The target is a DUF3303 domain-containing protein from an unclassified member of the Caldilineaceae, and the sequence used may be a single domain of it. Its binding site is a mainly helical surface bordered by β-strands.

Target sequence: MMLYKLIITFDARDGEAGAGQRFFAQNIAPLVQGHGRVYVGEIWWTMWGEIPQFLGGIIAEGSADALRELVRTDRWQKLWEEFKSLVDNLSLRLVQEEV

Starting binder, a 120-residue nanobody: QVQLQESGGGLVQPGGSLRLSCAASGLSIKDNAMSWYRQAPGKERELVATTSSVRPDPQYADSVKGRFTISRDNAKNTVSLQMNSLKPEDTAVYYCNLIHLYRGRLENYWGQGTQVTVSS

Backbone model:
């Protein structure tokens, strides 16, 4: 089975620890849960090593179409711009994994 | 154990109003996202409204904006959805949802759902 993943990465700003995680959990995750054929995957916080400090996944099974639809929505784009204002180095990539 | 209990669903005529309530136990809603979702038969679940502790304004689906209002009462540990100007297309099972971020994990809690039927 093929999994497709949107991988979100960012770094916390000085003095604002946790703001990015809370934004993801409280705004991105609810949108994902309501989109259909996608779900929130793993979340990682780097304890040591090179950036990024946060890695979170949004997963679709069998096709990337639902992920592409999600990121094109006005709601996603509006939230993404706000997310950029809260964290450093916010990045999004689409990857695949055979499982 | 975290539990969510919805109430307030029922049968209502088009143009009518209902108020849904969701009581949470086992976890405070204060620092968590609380949302309402709905699912009509044969359709995918959709987000109706979200209230977040980190944003001032709730988020609404376009189809309900201006008609529905989500609110929270942290003292009673409840979230509510005021539904005005109801339409037949609002007919669905409505689910309360709580997302809790705990030690880097998302813990996701759902109620059992409450039926809303808008019909003449």
């Amino acid at each position: 089975m093929m999994l497709y993943k949107l991988i979100i990465t960012f770094d916390a700003r000085d003095g604002e620890a946790g703001a990015g995680q809370r934004f993801f959990a409280q705004n991105i995750a609810p949108l994902v849960q309501g989109h259909g054929r996608v779900y929130v995957g793993e979340i990682w916080w780097t304890m040591w090593g090179e950036i990024p400090q946060f890695l979170g996944g949004i997963i679709a099974e069998g096709s990337a179409d639902a992920l592409r639809e999600l990121v094109r929505t006005d709601r996603w784009q509006k939230l993404w711009e706000e997310f950029k204002s809260l964290v450093d180095n916010l990045s999004l990539r689409l990857v695949q994994e055979e499982v | 154990q975290v539990q969510l209990q919805e109430s307030g669903g029922g049968l209502v005529q088009p143009g009518g109003s209902l108020r849904l309530s969701c009581a949470a136990s086992g976890l405070s809603i204060k620092d968590n996202a609380m949302s309402w979702y709905r699912q009509a038969p044969g359709k995918e679940r959709e987000l109706v409204a979200t209230t977040s502790s980190v944003r001032p304004d709730p988020q609404y689906a376009d189809s309900v904006k201006g008609r529905f209002t989500i609110s929270r009462d942290n003292a009673k540990n409840t979230v509510s959805l005021q539904m005005n100007s109801l339409k037949p297309e609002d007919t669905a099972v409505y689910y309360c949802n709580l997302i809790h971020l705990y030690r880097g994990r998302l813990e996701n809690y759902w109620g059992q759902g409450t039926q809303v039927t808008v019909s003449s």

All structures and outcomes here come from computation, and none from an assay. Numbering is sequential along each chain and follows no antibody scheme. Each mutant is made from the best design so far, the incumbent, and compared with it. Target residues are marked as such, and all others belong to the binder.

## Mutant 1: Ile99Leu

Given Ile99Leu, the mutant is expected to bind about as well as the starting design, which remains the incumbent. This CDR3 side chain stays against target Ala29 and Pro30 while trading target Ala25 for Gln33. Elsewhere, Glu44 loses its salt bridge to target Arg37, and Leu106 leaves target Ile43. Either aliphatic isomer appears to suit the patch.

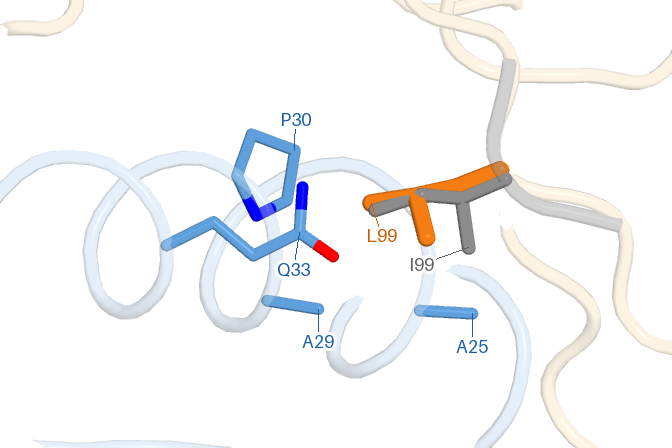
Ile99Leu beside target Ala25, Ala29, Pro30 and Gln33, with the old side chain gray, the new one orange and target residues blue. Throughout, dashed lines are the polar contacts of just the one model drawn; the description keeps to bonds found in a majority of the models.

## Mutant 2: Gly104Ile

According to the structural model, Gly104Ile increases binding, and the mutant becomes the incumbent. The CDR3 glycine only grazes target Gln21 and Ile43, whereas isoleucine rests against target Trp45. Covering this aromatic surface probably outweighs the loss of contact between Arg55 and target Phe23.

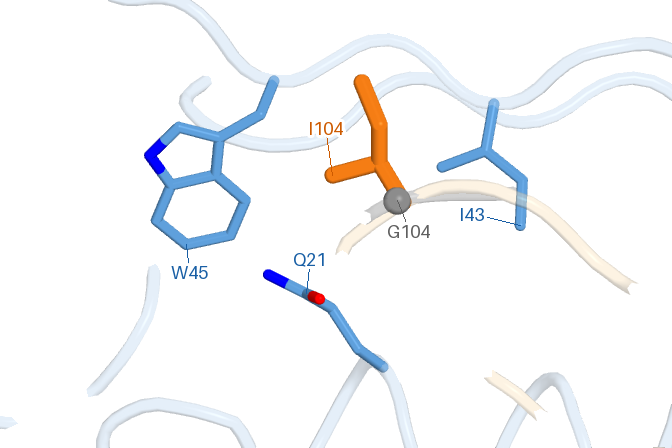
Gly104Ile with target Gln21, Ile43 and Trp45.

## Mutant 3: Ala33Gly + Arg55Thr

Ala33Gly + Arg55Thr is predicted to strengthen binding, and both substitutions are carried forward. In CDR1, alanine's packing against target Gln26 gives way to a backbone hydrogen bond from glycine. In CDR2, arginine's contact with target Asn27 and salt bridge to target Glu82 are replaced by threonine lying against target Phe23.

Val54 also shifts from target Gln26 to Phe23, Ser52 gains a hydrogen bond to target Asn27, and Leu101 leaves target Arg22. Smaller residues may let the loops settle closer to the helix, but neither substitution can be credited alone.

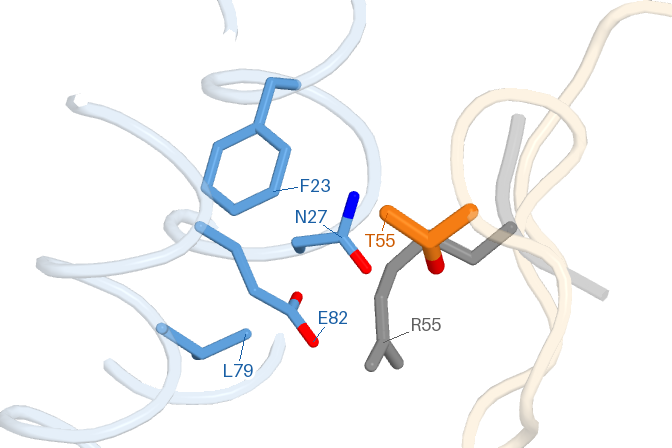
Arg55Thr with target Phe23, Asn27, Leu79 and Glu82.

## Mutant 4: Pro56Thr

With Pro56Thr, the mutant is expected to roughly equal the incumbent and is not retained. The CDR2 proline has no stable target contact, while threonine makes a backbone hydrogen bond to target Glu82. Any gain may be offset by losing proline's rigidity.

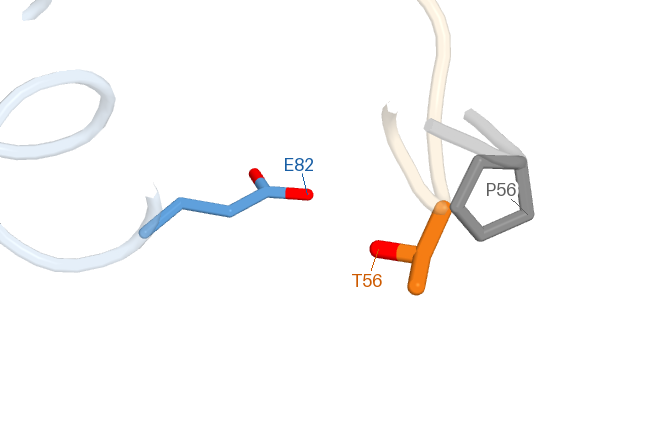
Pro56Thr with target Glu82.

## Mutant 5: Val54Ile

In the model, Val54Ile leaves binding essentially unaffected, so valine stays. Both CDR2 side chains lie against target Arg22 and Phe23. Although Leu101 regains contact with target Arg22, the extra carbon seems to add little.

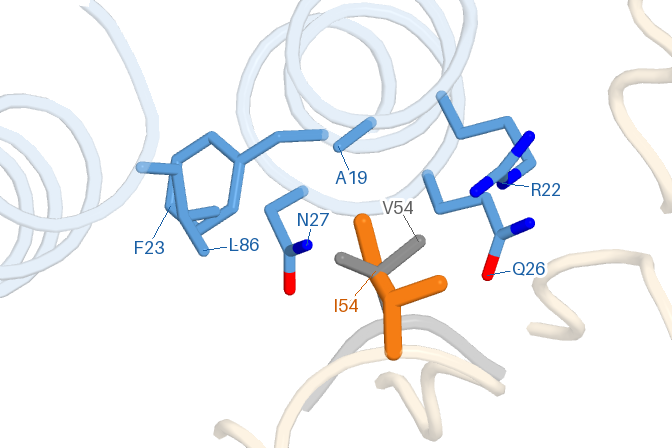
Val54Ile with target Arg22, Phe23 and their neighbors.

## Mutant 6: Ser35Arg

Ser35Arg is predicted to weaken binding greatly and is discarded. The CDR1 serine only brushes target Pro30. Arginine presses against it and hydrogen-bonds to the backbone of target Gln26, but Thr50 loses its own contact with that proline. Enclosing a large, charged group here probably costs more than the new bond repays.

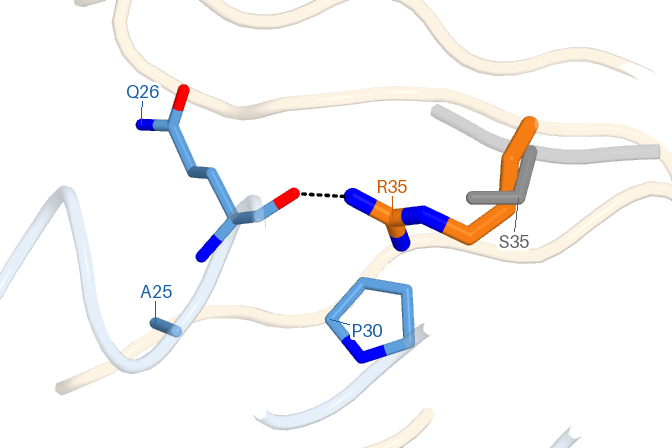
Ser35Arg with target Ala25, Gln26 and Pro30.

## Mutant 7: His100Lys

Given His100Lys, the mutant is expected to surpass the incumbent in binding, and it takes its place. Neither residue at this CDR3 position steadily touches the target. Nearby, however, Leu101 gains target Ile43, and Ile104 gains target Ile43 and Trp44, while Thr50 loses target Pro30 and Leu106 loses target Ala25. The benefit appears indirect, perhaps from a loop better seated on the hydrophobic strand.

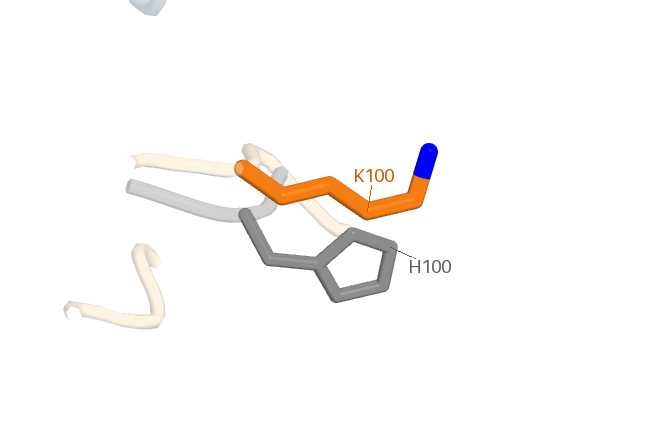
His100Lys, with no target residue near enough to draw.

## Mutant 8: Asp31Asn

According to the model, Asp31Asn leaves binding about the same, and aspartate is kept. Both CDR1 residues bond to target Gln26 through their backbone, which plausibly makes the side-chain charge unimportant.

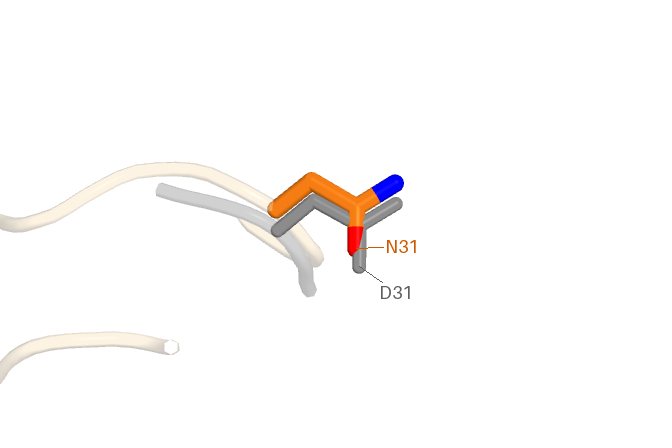
Asp31Asn, with no target residue within drawing range.

## Mutant 9: Val54Glu + Asn97Arg

Val54Glu + Asn97Arg is predicted to weaken binding sharply and is dropped. In the incumbent, Val54 in CDR2 lies against target Arg22 and Phe23, and Asn97 in CDR3 hydrogen-bonds to target Gln33. The mutant cannot be placed reliably on the target, so its contacts are unknown. Charge beside the aromatic ring, crowding by arginine, or both could be responsible.

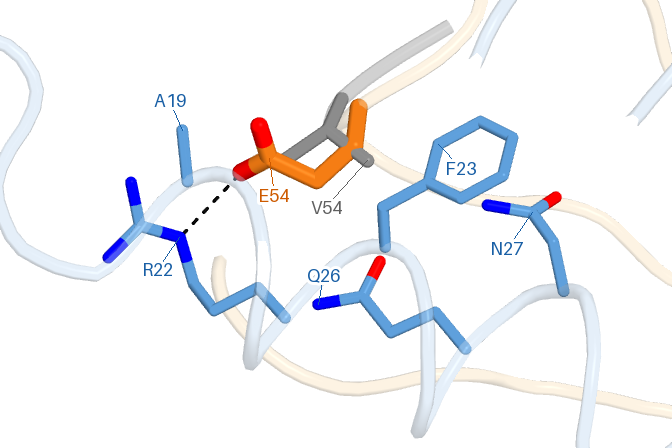
Val54Glu with target Ala19, Arg22, Phe23, Gln26 and Asn27.

## Mutant 10: Gly33Ser + Arg103Gly

With Gly33Ser + Arg103Gly, binding is expected to fall far short of the incumbent's, and neither is kept. Serine replaces glycine's backbone bond to target Gln26 with packing and a bond to that residue's backbone. Framework Tyr37 and Leu47 stop packing against target Pro30, and Val54 leaves target Phe23, although other contacts form.

In CDR3, Arg103 only skims target Ile43, Trp45 and Met47, and glycine only skims target Gln21. Serine may shift the binder along the helix, or glycine may loosen CDR3; the pair does not separate these possibilities.

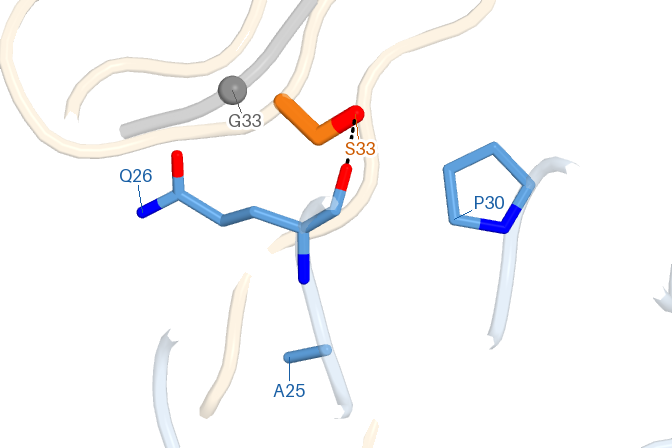
Gly33Ser with target Ala25, Gln26 and Pro30.

## Mutant 11: Asp57Phe + Asn97Gln

In the model, Asp57Phe + Asn97Gln decreases binding, so the incumbent stands. Position 57 in CDR2 goes from no stable contact to a marginal one with target Glu82, and Gln97 preserves the hydrogen bond to target Gln33. However, Tyr37 loses its bond to that residue, and Gln59 and Tyr60 disengage from target Arg75. These losses may explain the decline but cannot be assigned to either substitution.

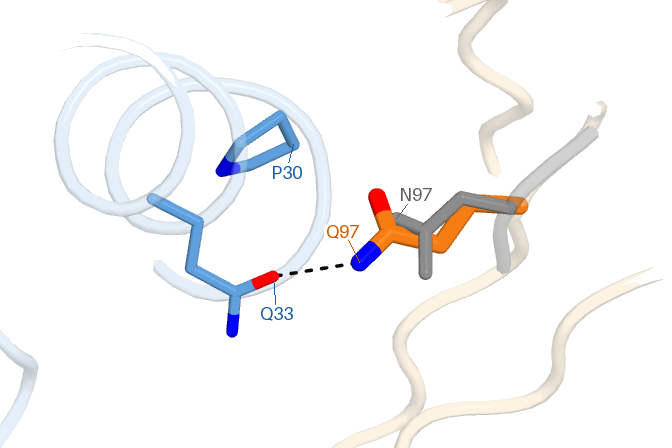
Asn97Gln with target Pro30 and Gln33.

## Mutant 12: Gly33Ile

Gly33Ile is predicted to weaken binding severely and is rejected. Glycine's backbone bonds to target Gln26, whereas the isoleucine mutant yields no dependable complex. A branched side chain probably does not fit where CDR1 approaches the helix so closely.

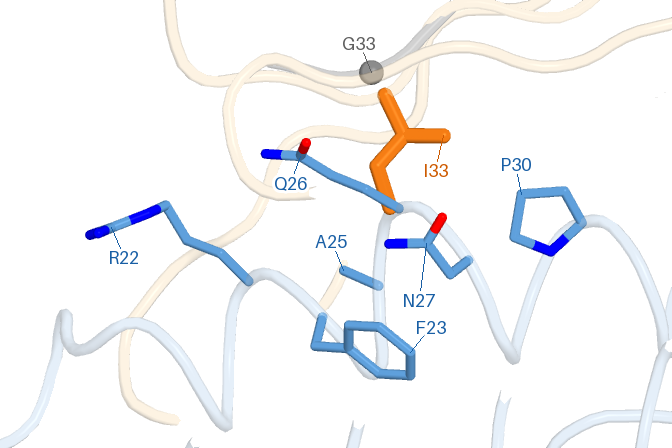
Gly33Ile laid onto the incumbent's pose, with target Ala25, Gln26, Pro30 and their neighbors.

## Mutant 13: Asn32Leu

Given Asn32Leu, the mutant is expected to bind less well than the incumbent and is set aside. Both CDR1 residues make only glancing contact with target Gln26, though Leu101 loses target Ile43. The local contacts do not explain the result.

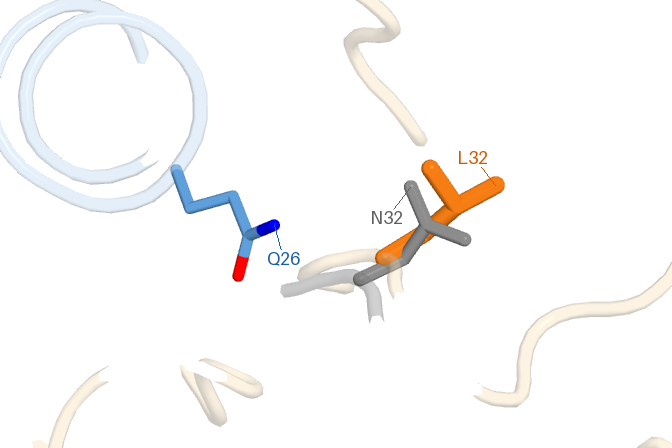
Asn32Leu with target Gln26.

## Mutant 14: Ile99Leu + Leu106Val

According to the model, Ile99Leu + Leu106Val greatly decreases binding, and the pair is discarded. Leu99 keeps target Ala29 and Pro30 and adds target Gln33. Further along CDR3, Leu106 covers target Val40 and Ile43, but valine scarcely reaches the latter. Leu101, Ile104 and Tyr60 also lose target Ile43, Trp44 and Arg75, respectively. Because Ile99Leu alone is neutral in the starting design, the shorter valine is the likelier cause, though it is not tested alone.

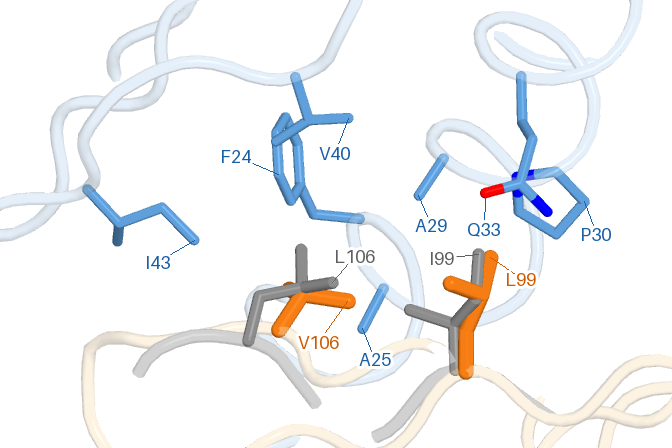
Ile99Leu + Leu106Val with target residues including Ala29, Pro30, Gln33, Val40 and Ile43.

## Mutant 15: Leu106Ile

Leu106Ile is predicted to leave binding about unchanged, so leucine stays. Isoleucine keeps the contacts with target Val40 and Ile43, suggesting that hydrophobic size matters more here than branching.

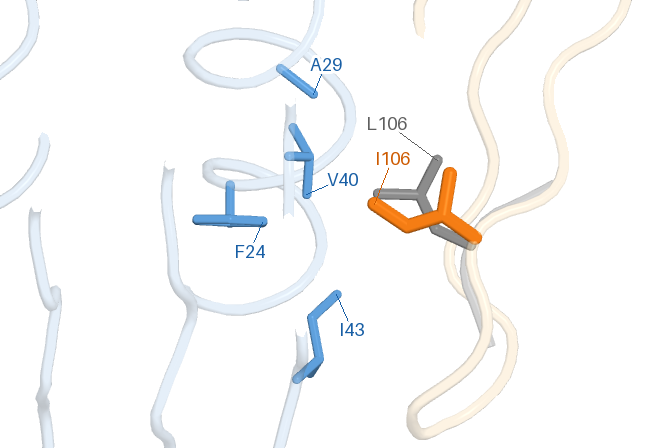
Leu106Ile with target Phe24, Ala29, Val40 and Ile43.

## Mutant 16: Ile99Trp

With Ile99Trp, the mutant is expected to fall far below the incumbent in binding and is dropped. Isoleucine fits against target Ala29 and Pro30, but no trustworthy arrangement emerges for tryptophan. Its indole ring is probably too large for the space.

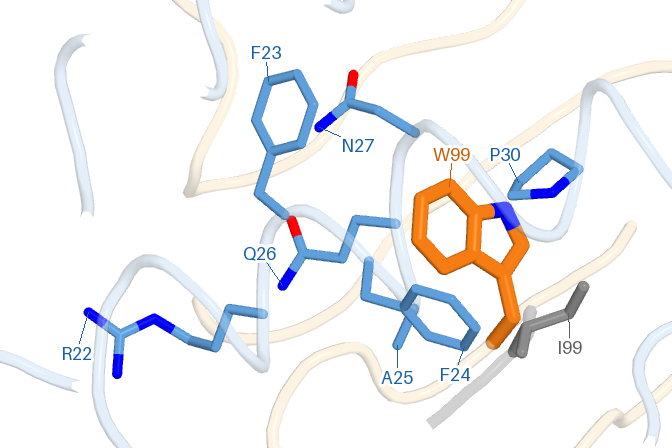
Ile99Trp laid onto the incumbent's pose, with target Arg22 through Asn27 and Pro30.

## Mutant 17: Ile104Thr

In the model, Ile104Thr has little effect on binding, and isoleucine is retained. Both residues lie against target Ile43, Trp44 and Trp45. A smaller, partly polar β-branched side chain apparently suffices.

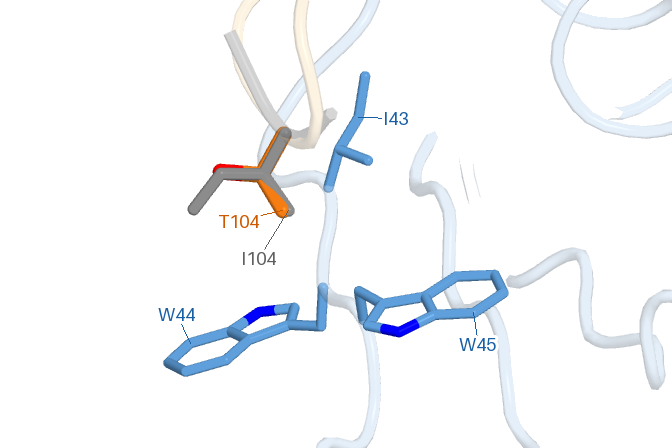
Ile104Thr with target Ile43, Trp44 and Trp45.

## Mutant 18: Ile99Tyr

Ile99Tyr is predicted to weaken binding greatly and is rejected. Tyrosine keeps target Ala29 and Pro30 and adds packing and a hydrogen bond with target Gln33, so the contacts alone do not account for the loss. As with tryptophan, aromatic bulk may strain a position suited to isoleucine or leucine.

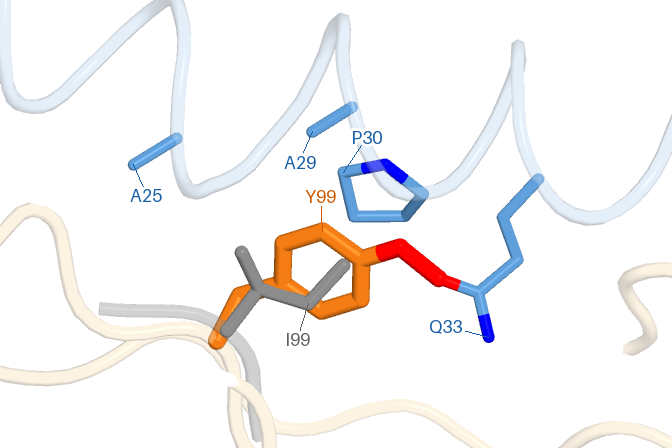
Ile99Tyr with target Ala25, Ala29, Pro30 and Gln33.

## Mutant 19: Lys100Asp

Given Lys100Asp, binding is expected to fall short of the incumbent's, so lysine stays. Neither residue has a stable target contact. Lysine's advantage over both histidine and aspartate may reflect longer-range electrostatics or an influence on CDR3 shape.

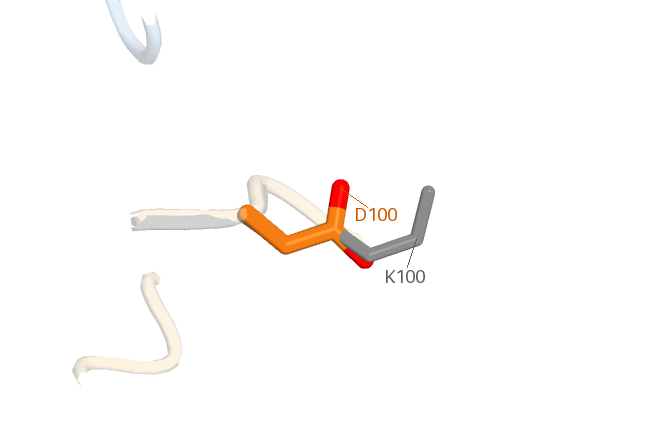
Lys100Asp, with no target residue close enough to show.

## The final design and the target's preferences

The best design is mutant 7, which carries Ala33Gly + Arg55Thr + His100Lys + Gly104Ile. It is predicted to bind far better than the starting nanobody, and its interface is modelled with confidence.

Final sequence: QVQLQESGGGLVQPGGSLRLSCAASGLSIKDNGMSWYRQAPGKERELVATTSSVTPDPQYADSVKGRFTISRDNAKNTVSLQMNSLKPEDTAVYYCNLIKLYRIRLENYWGQGTQVTVSS

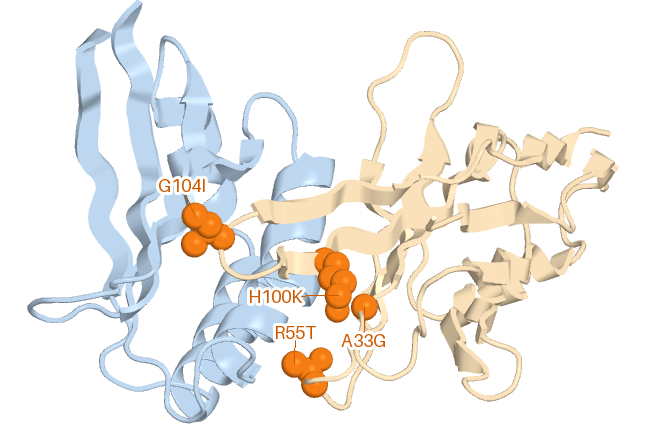
The whole final complex, with the target pale blue, the binder pale orange and side chains that differ from the start as orange spheres.

The predictions favor a close fit along the target's helical surface. Target Gln26 bonds with the backbones of Asp31 and Gly33 and with Ser52 and Ser53, while target Gln33 bonds with Tyr37, Asn97 and Asn108. Tyr37, Leu47 and Ile99 surround target Pro30, the compact Val54 and Thr55 cover target Phe23, and Gln59 and Tyr60 hold target Arg75. Small residues are favored at binder positions 33 and 35, and medium aliphatic ones at 54 and 99.

On the strands, the predictions favor CDR3 packing by Leu101, Ile104 and Leu106 over target Val40, Ile43, Trp44 and Trp45. Isoleucine or threonine serves at 104, and leucine or isoleucine at 106. Lys100 and Asn32 are worth keeping despite little or no direct contact.

The predictions argue against bulk at 33 or 35, aromatic rings at 99, aspartate at 100 and, less certainly, a shorter side chain at 106. An added hydrogen bond is not enough to improve predicted binding when its side chain seems too large for the site.